# Design review: a minibinder against a Methanobrevibacter MarR regulator

The target was a MarR-family DNA-binding transcriptional regulator from Methanobrevibacter, possibly a single domain of the protein. Its site was mostly helical, with aliphatic and aromatic side chains interspersed among charged ones.

Target sequence: MIEKSVIIPEHVNYLMTLIKSYEAHFRKNVGSIDINIGEIPILLAIYADEGLNQIDLVKKFHVTEANISKTTKNLLLKDLILKKIDSENNTKKLLFLTEKGQEVSVRLLTFFDEWKEEIKGDISNDEMYAFAKTLEKLYINSQKSF

The binder was a 70-residue design with three helices.

Starting sequence: ESRPGRLKRIYREFFDYLQTPPGRAAFEVMLALVRLANEDDGEGLTEDELEFRATFVGFGFYAVMYDAMP

In silico complex, binder last:
């Protein structure tokens, strides 16, 4: 719990503003698509690796099995994914995208890519690389038992 | 490789990265920032909802850095 009078350093505020801008961009564009922001990572995980089951999803995310089950149920109800019984193990259900789910997944990744290009603007790859290298140096220093 | 195919591959690689110790450390930083932003907005998200949001935002930063690497 942070006091209201705590002054947030300028560059930390830039990071928070960037995060909020990212989410606002997706909410604005996702508003025409029947999906919640919390459901997107699951949908895209299935898009990237069709044939996963719910246990595989629990392993990929640090969330409860109950939330994975709730989220996949919502995606099923929205006709974005479907379940198929594993022909080798009829107690095991595998997750696939519907045609609608594939279209939504492509659109979501495209929205992300468009946001990325917009905020990058005319910042050169050299400048972006230098930023990445500085972050790497900070990480390396943090592992020296500070 | 098509644009959607490339983005799909990068998303898959992101999850592999998150399973490494440096990937977990980076994700914890992202989660802290998302949690702070959520408190500022007053949305009242559960821990699971914060994890999903941090995953989505974390992929955004991962992909930006991915393109910057030679």
């Amino acid at each position: 719990m942070i006091e209201k009078s705590v002054i947030i350093p300028e560059h930390v505020n830039y990071l928070m503003t960037l995060i909020k801008s990212y989410e606002a961009h997706f909410r604005k564009n996702v508003g025409s698509i029947d999906i919640n922001i919390g459901e997107i990572p699951i949908l895209l995980a299935i898009y990237a690796d069709e044939g996963l089951n719910q246990i595989d999803l629990v392993k990929k995310f640090h969330v409860t099995e109950a939330n994975i089950s709730k989220t996949t149920k919502n995606l099923l109800l929205k006709d974005l994914i479907l379940k198929k019984i594993d022909s080798e193990n009829n107690t095991k259900k595998l997750l696939f995208l519907t045609e609608k789910g594939q279209e939504v997944s492509v659109r979501l990744l495209t929205f992300f890519d468009e946001w990325k290009e917009e905020i990058k603007g005319d910042i050169s790859n050299d400048e972006m690389y230098a930023f990445a290298k500085t972050l790497e140096k900070l990480y390396i220093n943090s592992q020296k038992s500070f | 490789e098509s644009r959607p195919g490339r983005l799909k591959r990068i998303y898959r690689e992101f999850f592999d990265y998150l399973q490494t110790p440096p990937g977990r450390a980076a994700f914890e930083v992202m989660l802290a920032l998302v949690r702070l932003a959520n408190e500022d907005d007053g949305e009242g998200l559960t821990e699971d909802e914060l994890e999903f949001r941090a995953t989505f935002v974390g992929f955004g930063f991962y992909a930006v850095m991915y393109d910057a690497m030679p």

None of these binders was made or tested, so all structures and outcomes are predictions. Each trial edited the best design so far, called the reference, and was compared with it.

## Trial 1: R12V+P22L+F52W

In the starting binder, Arg12 hydrogen-bonded to the backbone of target Ala48, and Pro22 touched target Tyr139. Phe52, on binder helix 3, lay against target Gly38, Ile42, Phe61, Val63 and Asn67. The variant ranked lower and was dropped.

Val12 lost the hydrogen bond, while Leu22 kept its contact. Trp52 bonded to target Asn67 and Thr71, but binder Asp48 lost its bonds to target Thr64. The larger ring may have displaced this neighbour, although no edit was isolated.

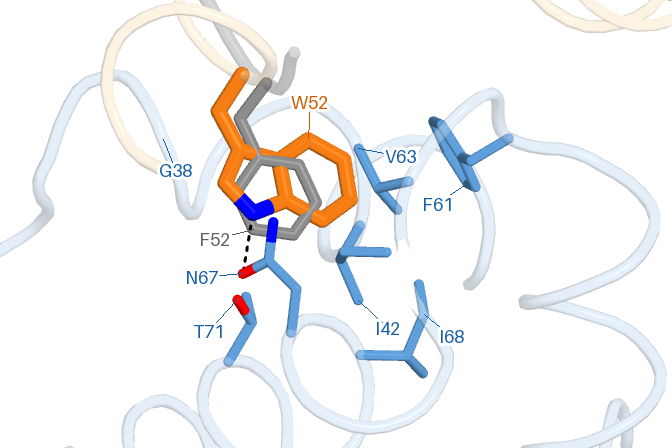
F52W, with the old side chain gray, the new one orange, and target residues including Phe61, Asn67 and Thr71 blue. Dashes in these pictures mark polar contacts in a single prediction; the text goes by what most predictions agree on, which may be fewer bonds.

## Trial 2: F52L

The same phenylalanine, beside target Ile42 and Phe61, became leucine. Predicted binding was stronger, and this design became the reference.

Leu52 retained target Gly38, Ile42, Phe61 and Val63 but no longer reached Asn67. Since contacts were lost rather than gained, a smaller hydrophobic side chain may simply have fitted more comfortably.

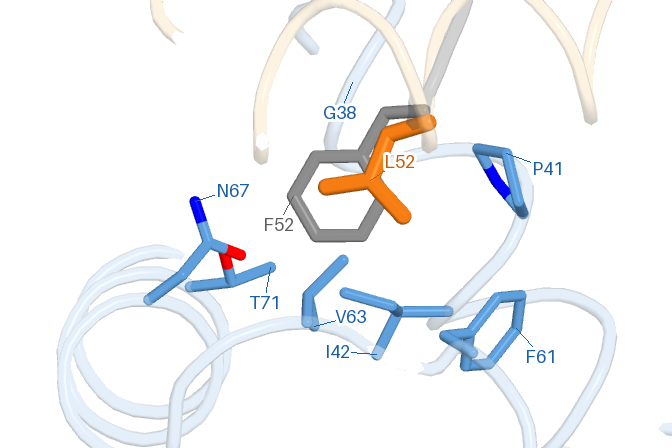
F52L among target Gly38, Ile42, Phe61 and Val63.

## Trial 3: P4L

Pro4, early in binder helix 1, rested on target Val106. With leucine there, the design ranked about the same, and the reference stood. Leu4 also reached target Leu109, but that extra nonpolar contact apparently added little.

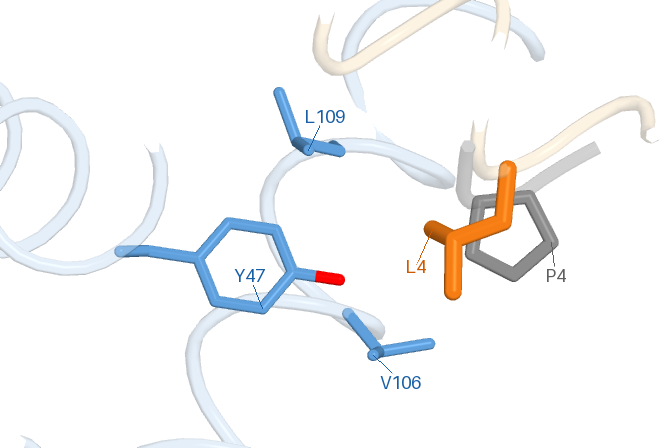
P4L near target Tyr47, Val106 and Leu109.

## Trial 4: D41E

Asp41, on binder helix 2, formed a salt bridge with target Lys20. Lengthening it left predicted binding essentially unchanged, and the edit was not kept. Glu41 only grazed the lysine, suggesting that this bridge was dispensable.

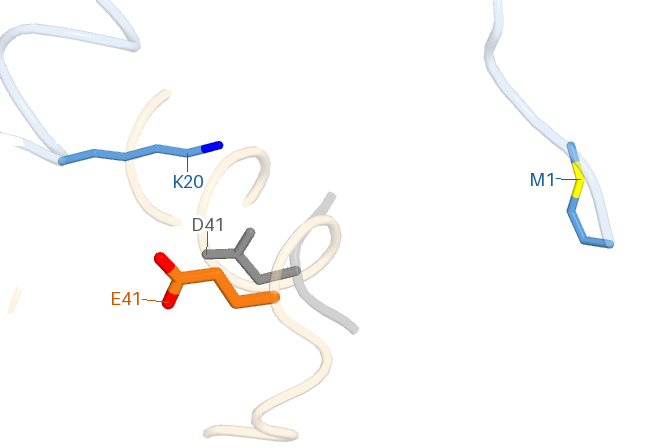
D41E beside target Met1 and Lys20.

## Trial 5: Y11I

Tyr11, on binder helix 1, hydrogen-bonded to the backbone of target Pro41 and touched Leu44 and Ala45. The variant ranked about level with the reference and was set aside.

Ile11 had no such bond but met target Leu44, Tyr47, Ala48 and Leu109. New hydrophobic contact may have offset the loss.

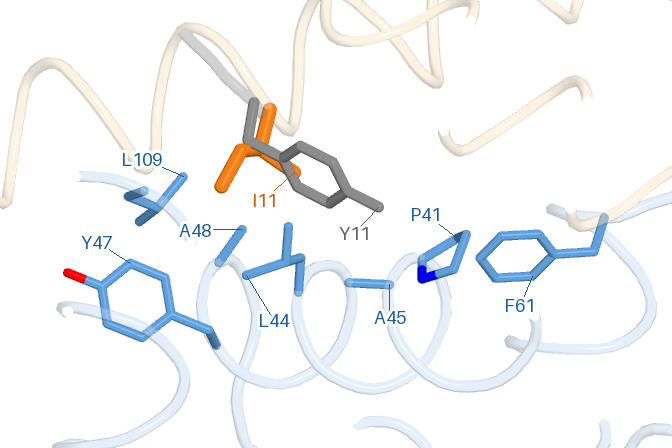
Y11I with target Pro41, Leu44, Tyr47, Ala48 and Leu109.

## Trial 6: F56A

Phe56, midway along binder helix 3, nestled among target Tyr22, Phe26, Ile37, Ile40 and Phe112. The alanine variant was predicted to bind worse and was discarded.

Ala56 kept only target Tyr22, including a hydrogen bond from the binder backbone. Removing the ring probably left a hydrophobic pocket unfilled, with nothing in compensation.

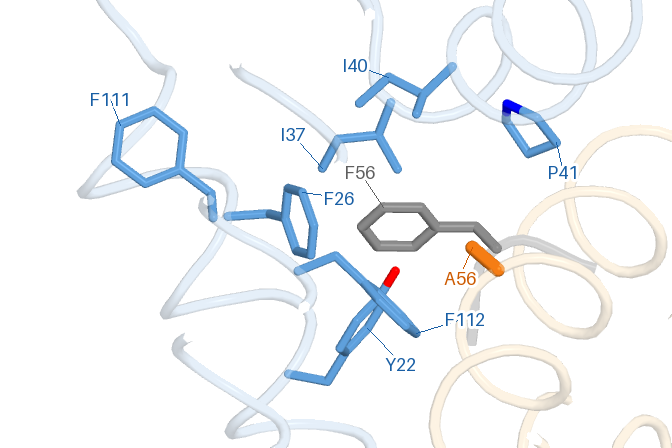
F56A among target Tyr22, Phe26, Ile37, Ile40 and Phe112.

## Trial 7: F59A

One turn further along, binder Phe59 leaned on target Leu109 and Phe112. Truncating it made little difference to the ranking, so the reference remained.

Ala59 still touched target Phe112, and binder Tyr11 now reached both of the ring's former partners, perhaps covering for it.

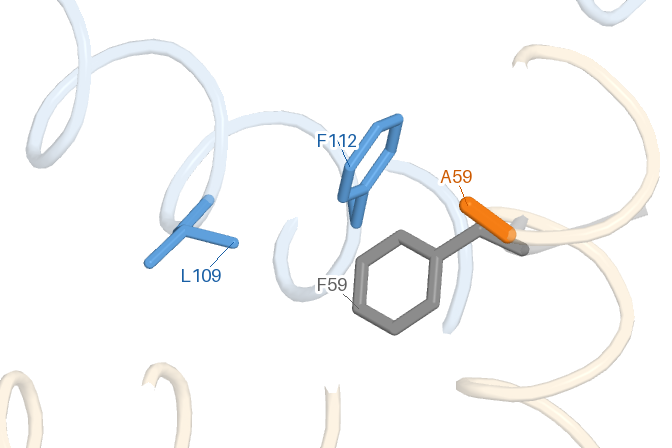
F59A beside target Leu109 and Phe112.

## Trial 8: L36F

Leu36, on binder helix 2, lay against target Met16. The modelled interaction held steady with phenylalanine, which was not adopted. Phe36 met the same methionine, so its ring seemed to offer nothing extra.

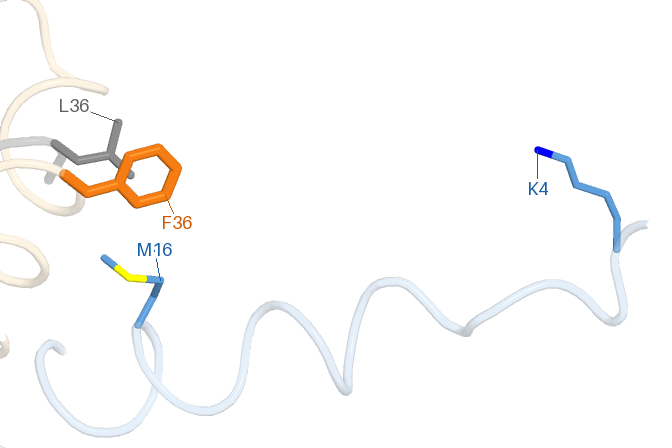
L36F near target Lys4 and Met16.

## Trial 9: D41H

This edit removed the negative charge that paired binder Asp41 with target Lys20. The design ranked much as before, and aspartate stayed. His41 made no lasting target contact, further evidence that this position contributed little.

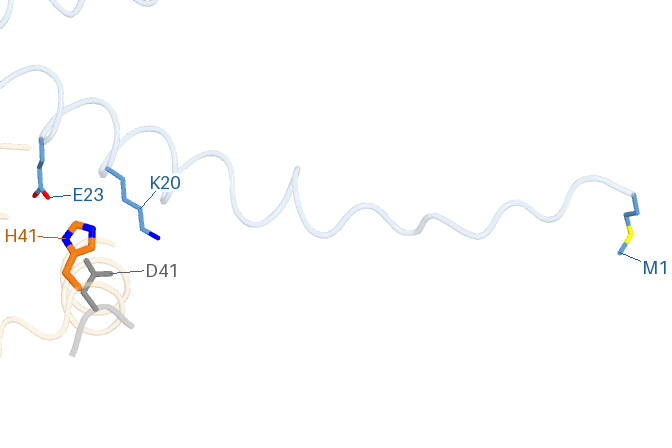
D41H with target Met1, Lys20 and Glu23.

## Trial 10: A63M

Ala63, on binder helix 3, only brushed target Lys116. With methionine, the modelled interaction got stronger, and the edit was carried forward.

Met63 extended across target Phe112, Asp113 and Lys116, while binder Arg6 gained a salt bridge to target Asp113. The flexible side chain probably filled unused space between the aromatic ring and the carbon portions of the charged residues.

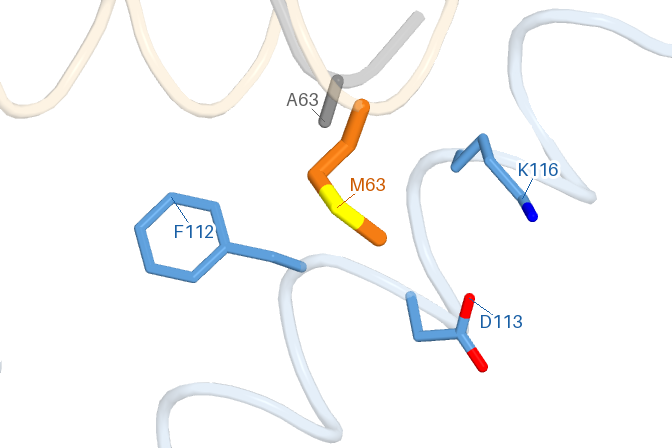
A63M against target Phe112, Asp113 and Lys116.

## Trial 11: V34I+F59I+M63D

Binder Val34 scarcely reached target Ile19, Phe59 touched target Leu109 and Phe112, and Met63 covered target Phe112, Asp113 and Lys116. Predicted binding was far weaker, and none of the edits was kept.

Ile34 settled against target Ile19, while Ile59 lost target Leu109. Asp63 paired with target Lys116 but gave up the methionine's packing and sat near negatively charged target Asp113. Because alanine had been tolerated at position 59, aspartate was the likeliest cause, though it was not tried alone.

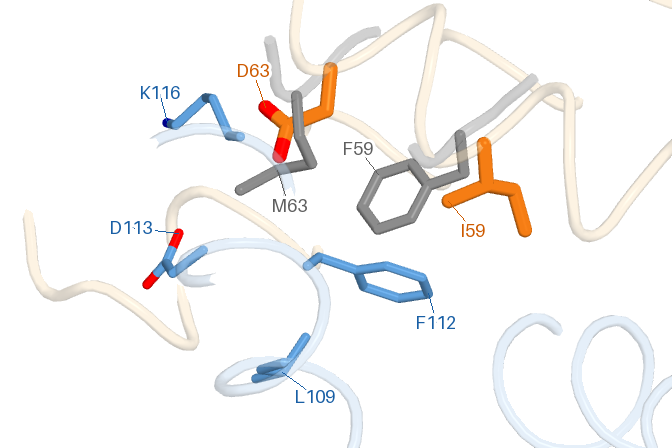
M63D and F59I beside target Leu109, Phe112, Asp113 and Lys116.

## Trial 12: L36R

Binder Leu36, next to target Met16, became a positively charged arginine. The ranking hardly moved, and leucine was retained.

Arg36 still met the methionine, plausibly through its carbon chain. Binder Leu33 gained contact there too, while binder Asp40 lost its salt bridge to target Lys20.

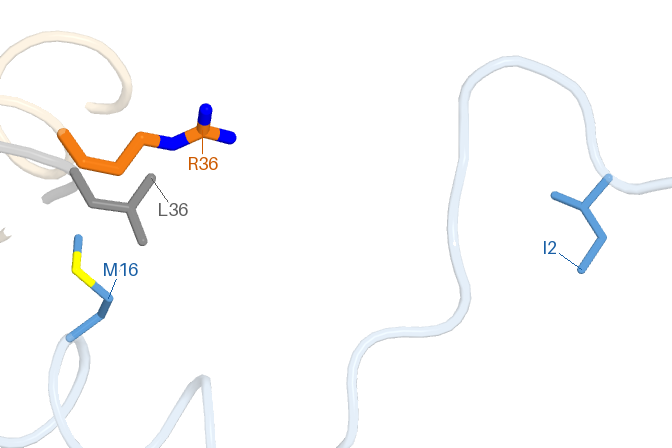
L36R near target Ile2 and Met16.

## Trial 13: D40E

Asp40, on binder helix 2, touched target Met16 and formed a salt bridge with Lys20. The glutamate variant was predicted to bind about equally well, leaving the reference in place. Glu40 preserved both interactions, so either length of acid seemed to serve.

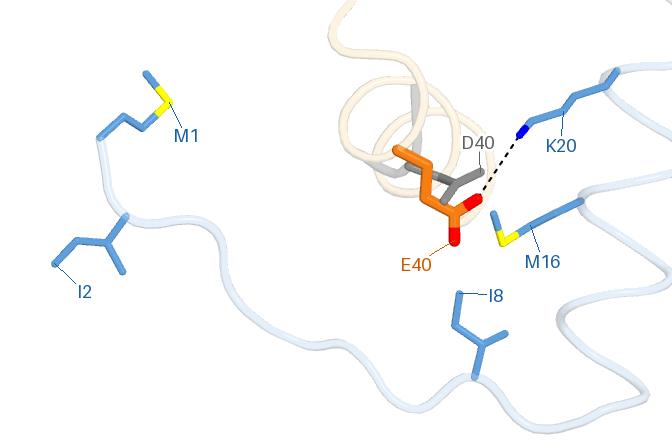
D40E with target Ile2, Met16 and Lys20.

## Trial 14: F56N

Asparagine replaced binder Phe56 in the pocket lined by target Tyr22, Phe26, Ile37, Ile40 and Phe112. The variant ranked about the same and was not taken forward.

Asn56 hydrogen-bonded to the backbone of target Ile37 and touched target Pro41, while its own backbone bonded to target Tyr22. Binder Gln19 also gained a bond to the backbone of target Lys60. These interactions may have supplied the compensation that alanine lacked.

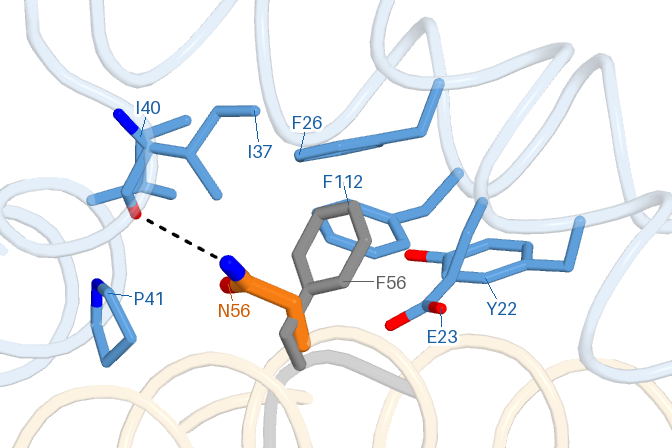
F56N among target Tyr22, Phe26, Ile37 and Pro41.

## Trial 15: F15L+A37I+E51K

Each binder helix received an edit. Phe15 had rested on target Lys60 and Phe61, Ala37 had skimmed target Met16 and Lys20, and Glu51 had touched target Val63. The combination ranked higher and became the reference.

Leu15 met target Ala45 and Phe61, and Ile37 lay against target Met16, Ile19 and Lys20. Lys51 kept target Val63 and bonded to the backbone of target His62, while binder Gln19 gained bonds to target Lys60 and His62. Both fuller packing and the new hydrogen bonds could have helped, but their shares could not be separated.

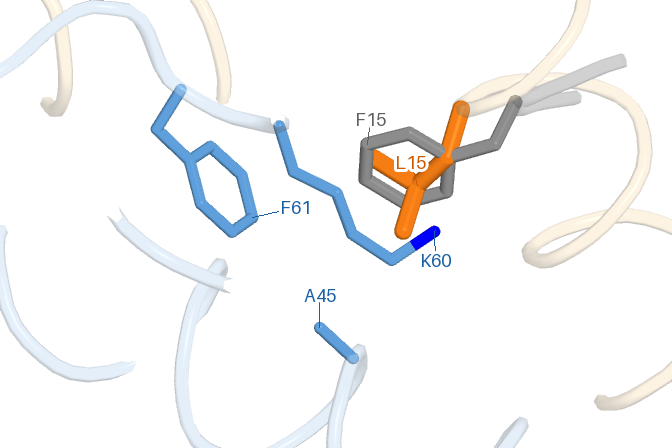
F15L beside target Ala45, Lys60 and Phe61.

## Trial 16: L7Y+L15T+D48I

Binder Leu7 touched target Leu109 and Asp113, and Leu15 touched target Ala45 and Phe61. Asp48, on binder helix 3, met target Val63 and Asn67 and hydrogen-bonded to both backbone and side chain of Thr64. The modelled interaction got weaker, so the reference was kept.

Tyr7 retained its partners, and Thr15 traded target Ala45 for Lys60. Ile48 lost the bonds to target Thr64, which a hydrocarbon side chain cannot make. That loss was a plausible cause, although the other edits may have contributed.

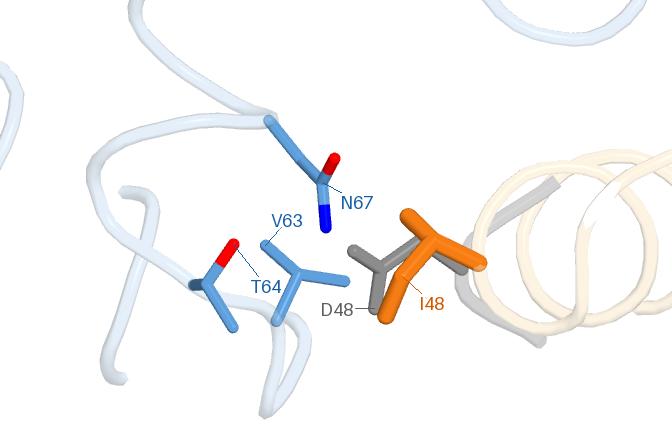
D48I with target Val63, Thr64 and Asn67.

## The best design and what the target wants

The best design came from trial 15 and carried F15L+A37I+E51K+F52L+A63M. It ranked far higher than the start, with a confidently predicted interface.

Final sequence: ESRPGRLKRIYREFLDYLQTPPGRAAFEVMLALVRLINEDDGEGLTEDELKLRATFVGFGFYMVMYDAMP

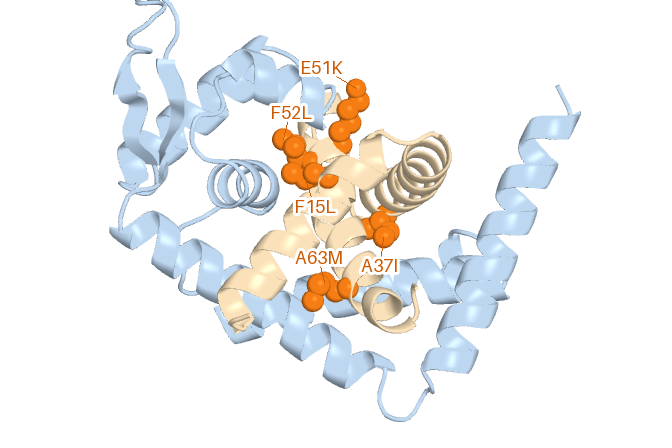
The final complex, with the target pale blue, the binder pale orange, and side chains that differ from the start as orange spheres.

The predictions favored a largely hydrophobic interface built around binder helix 3. The clearest preferences were leucine at 52, against target Ile42 and Phe61, and methionine at 63, over target Phe112. Position 56 appeared to need either a ring to fill its pocket or a polar group able to bond to the target backbone. Binder Leu15, Ile37 and Lys51 were favored as a set. Positions 4, 11, 36, 40, 41 and 59 tolerated the single edits tried without benefiting.

Alanine at 56 was disfavored on its own. Less certainly, because the edits came in combinations, the predictions argued against tryptophan at 52, an acid at 63 beside target Asp113, and any loss of the hydrogen bonds between binder Asp48 and target Thr64.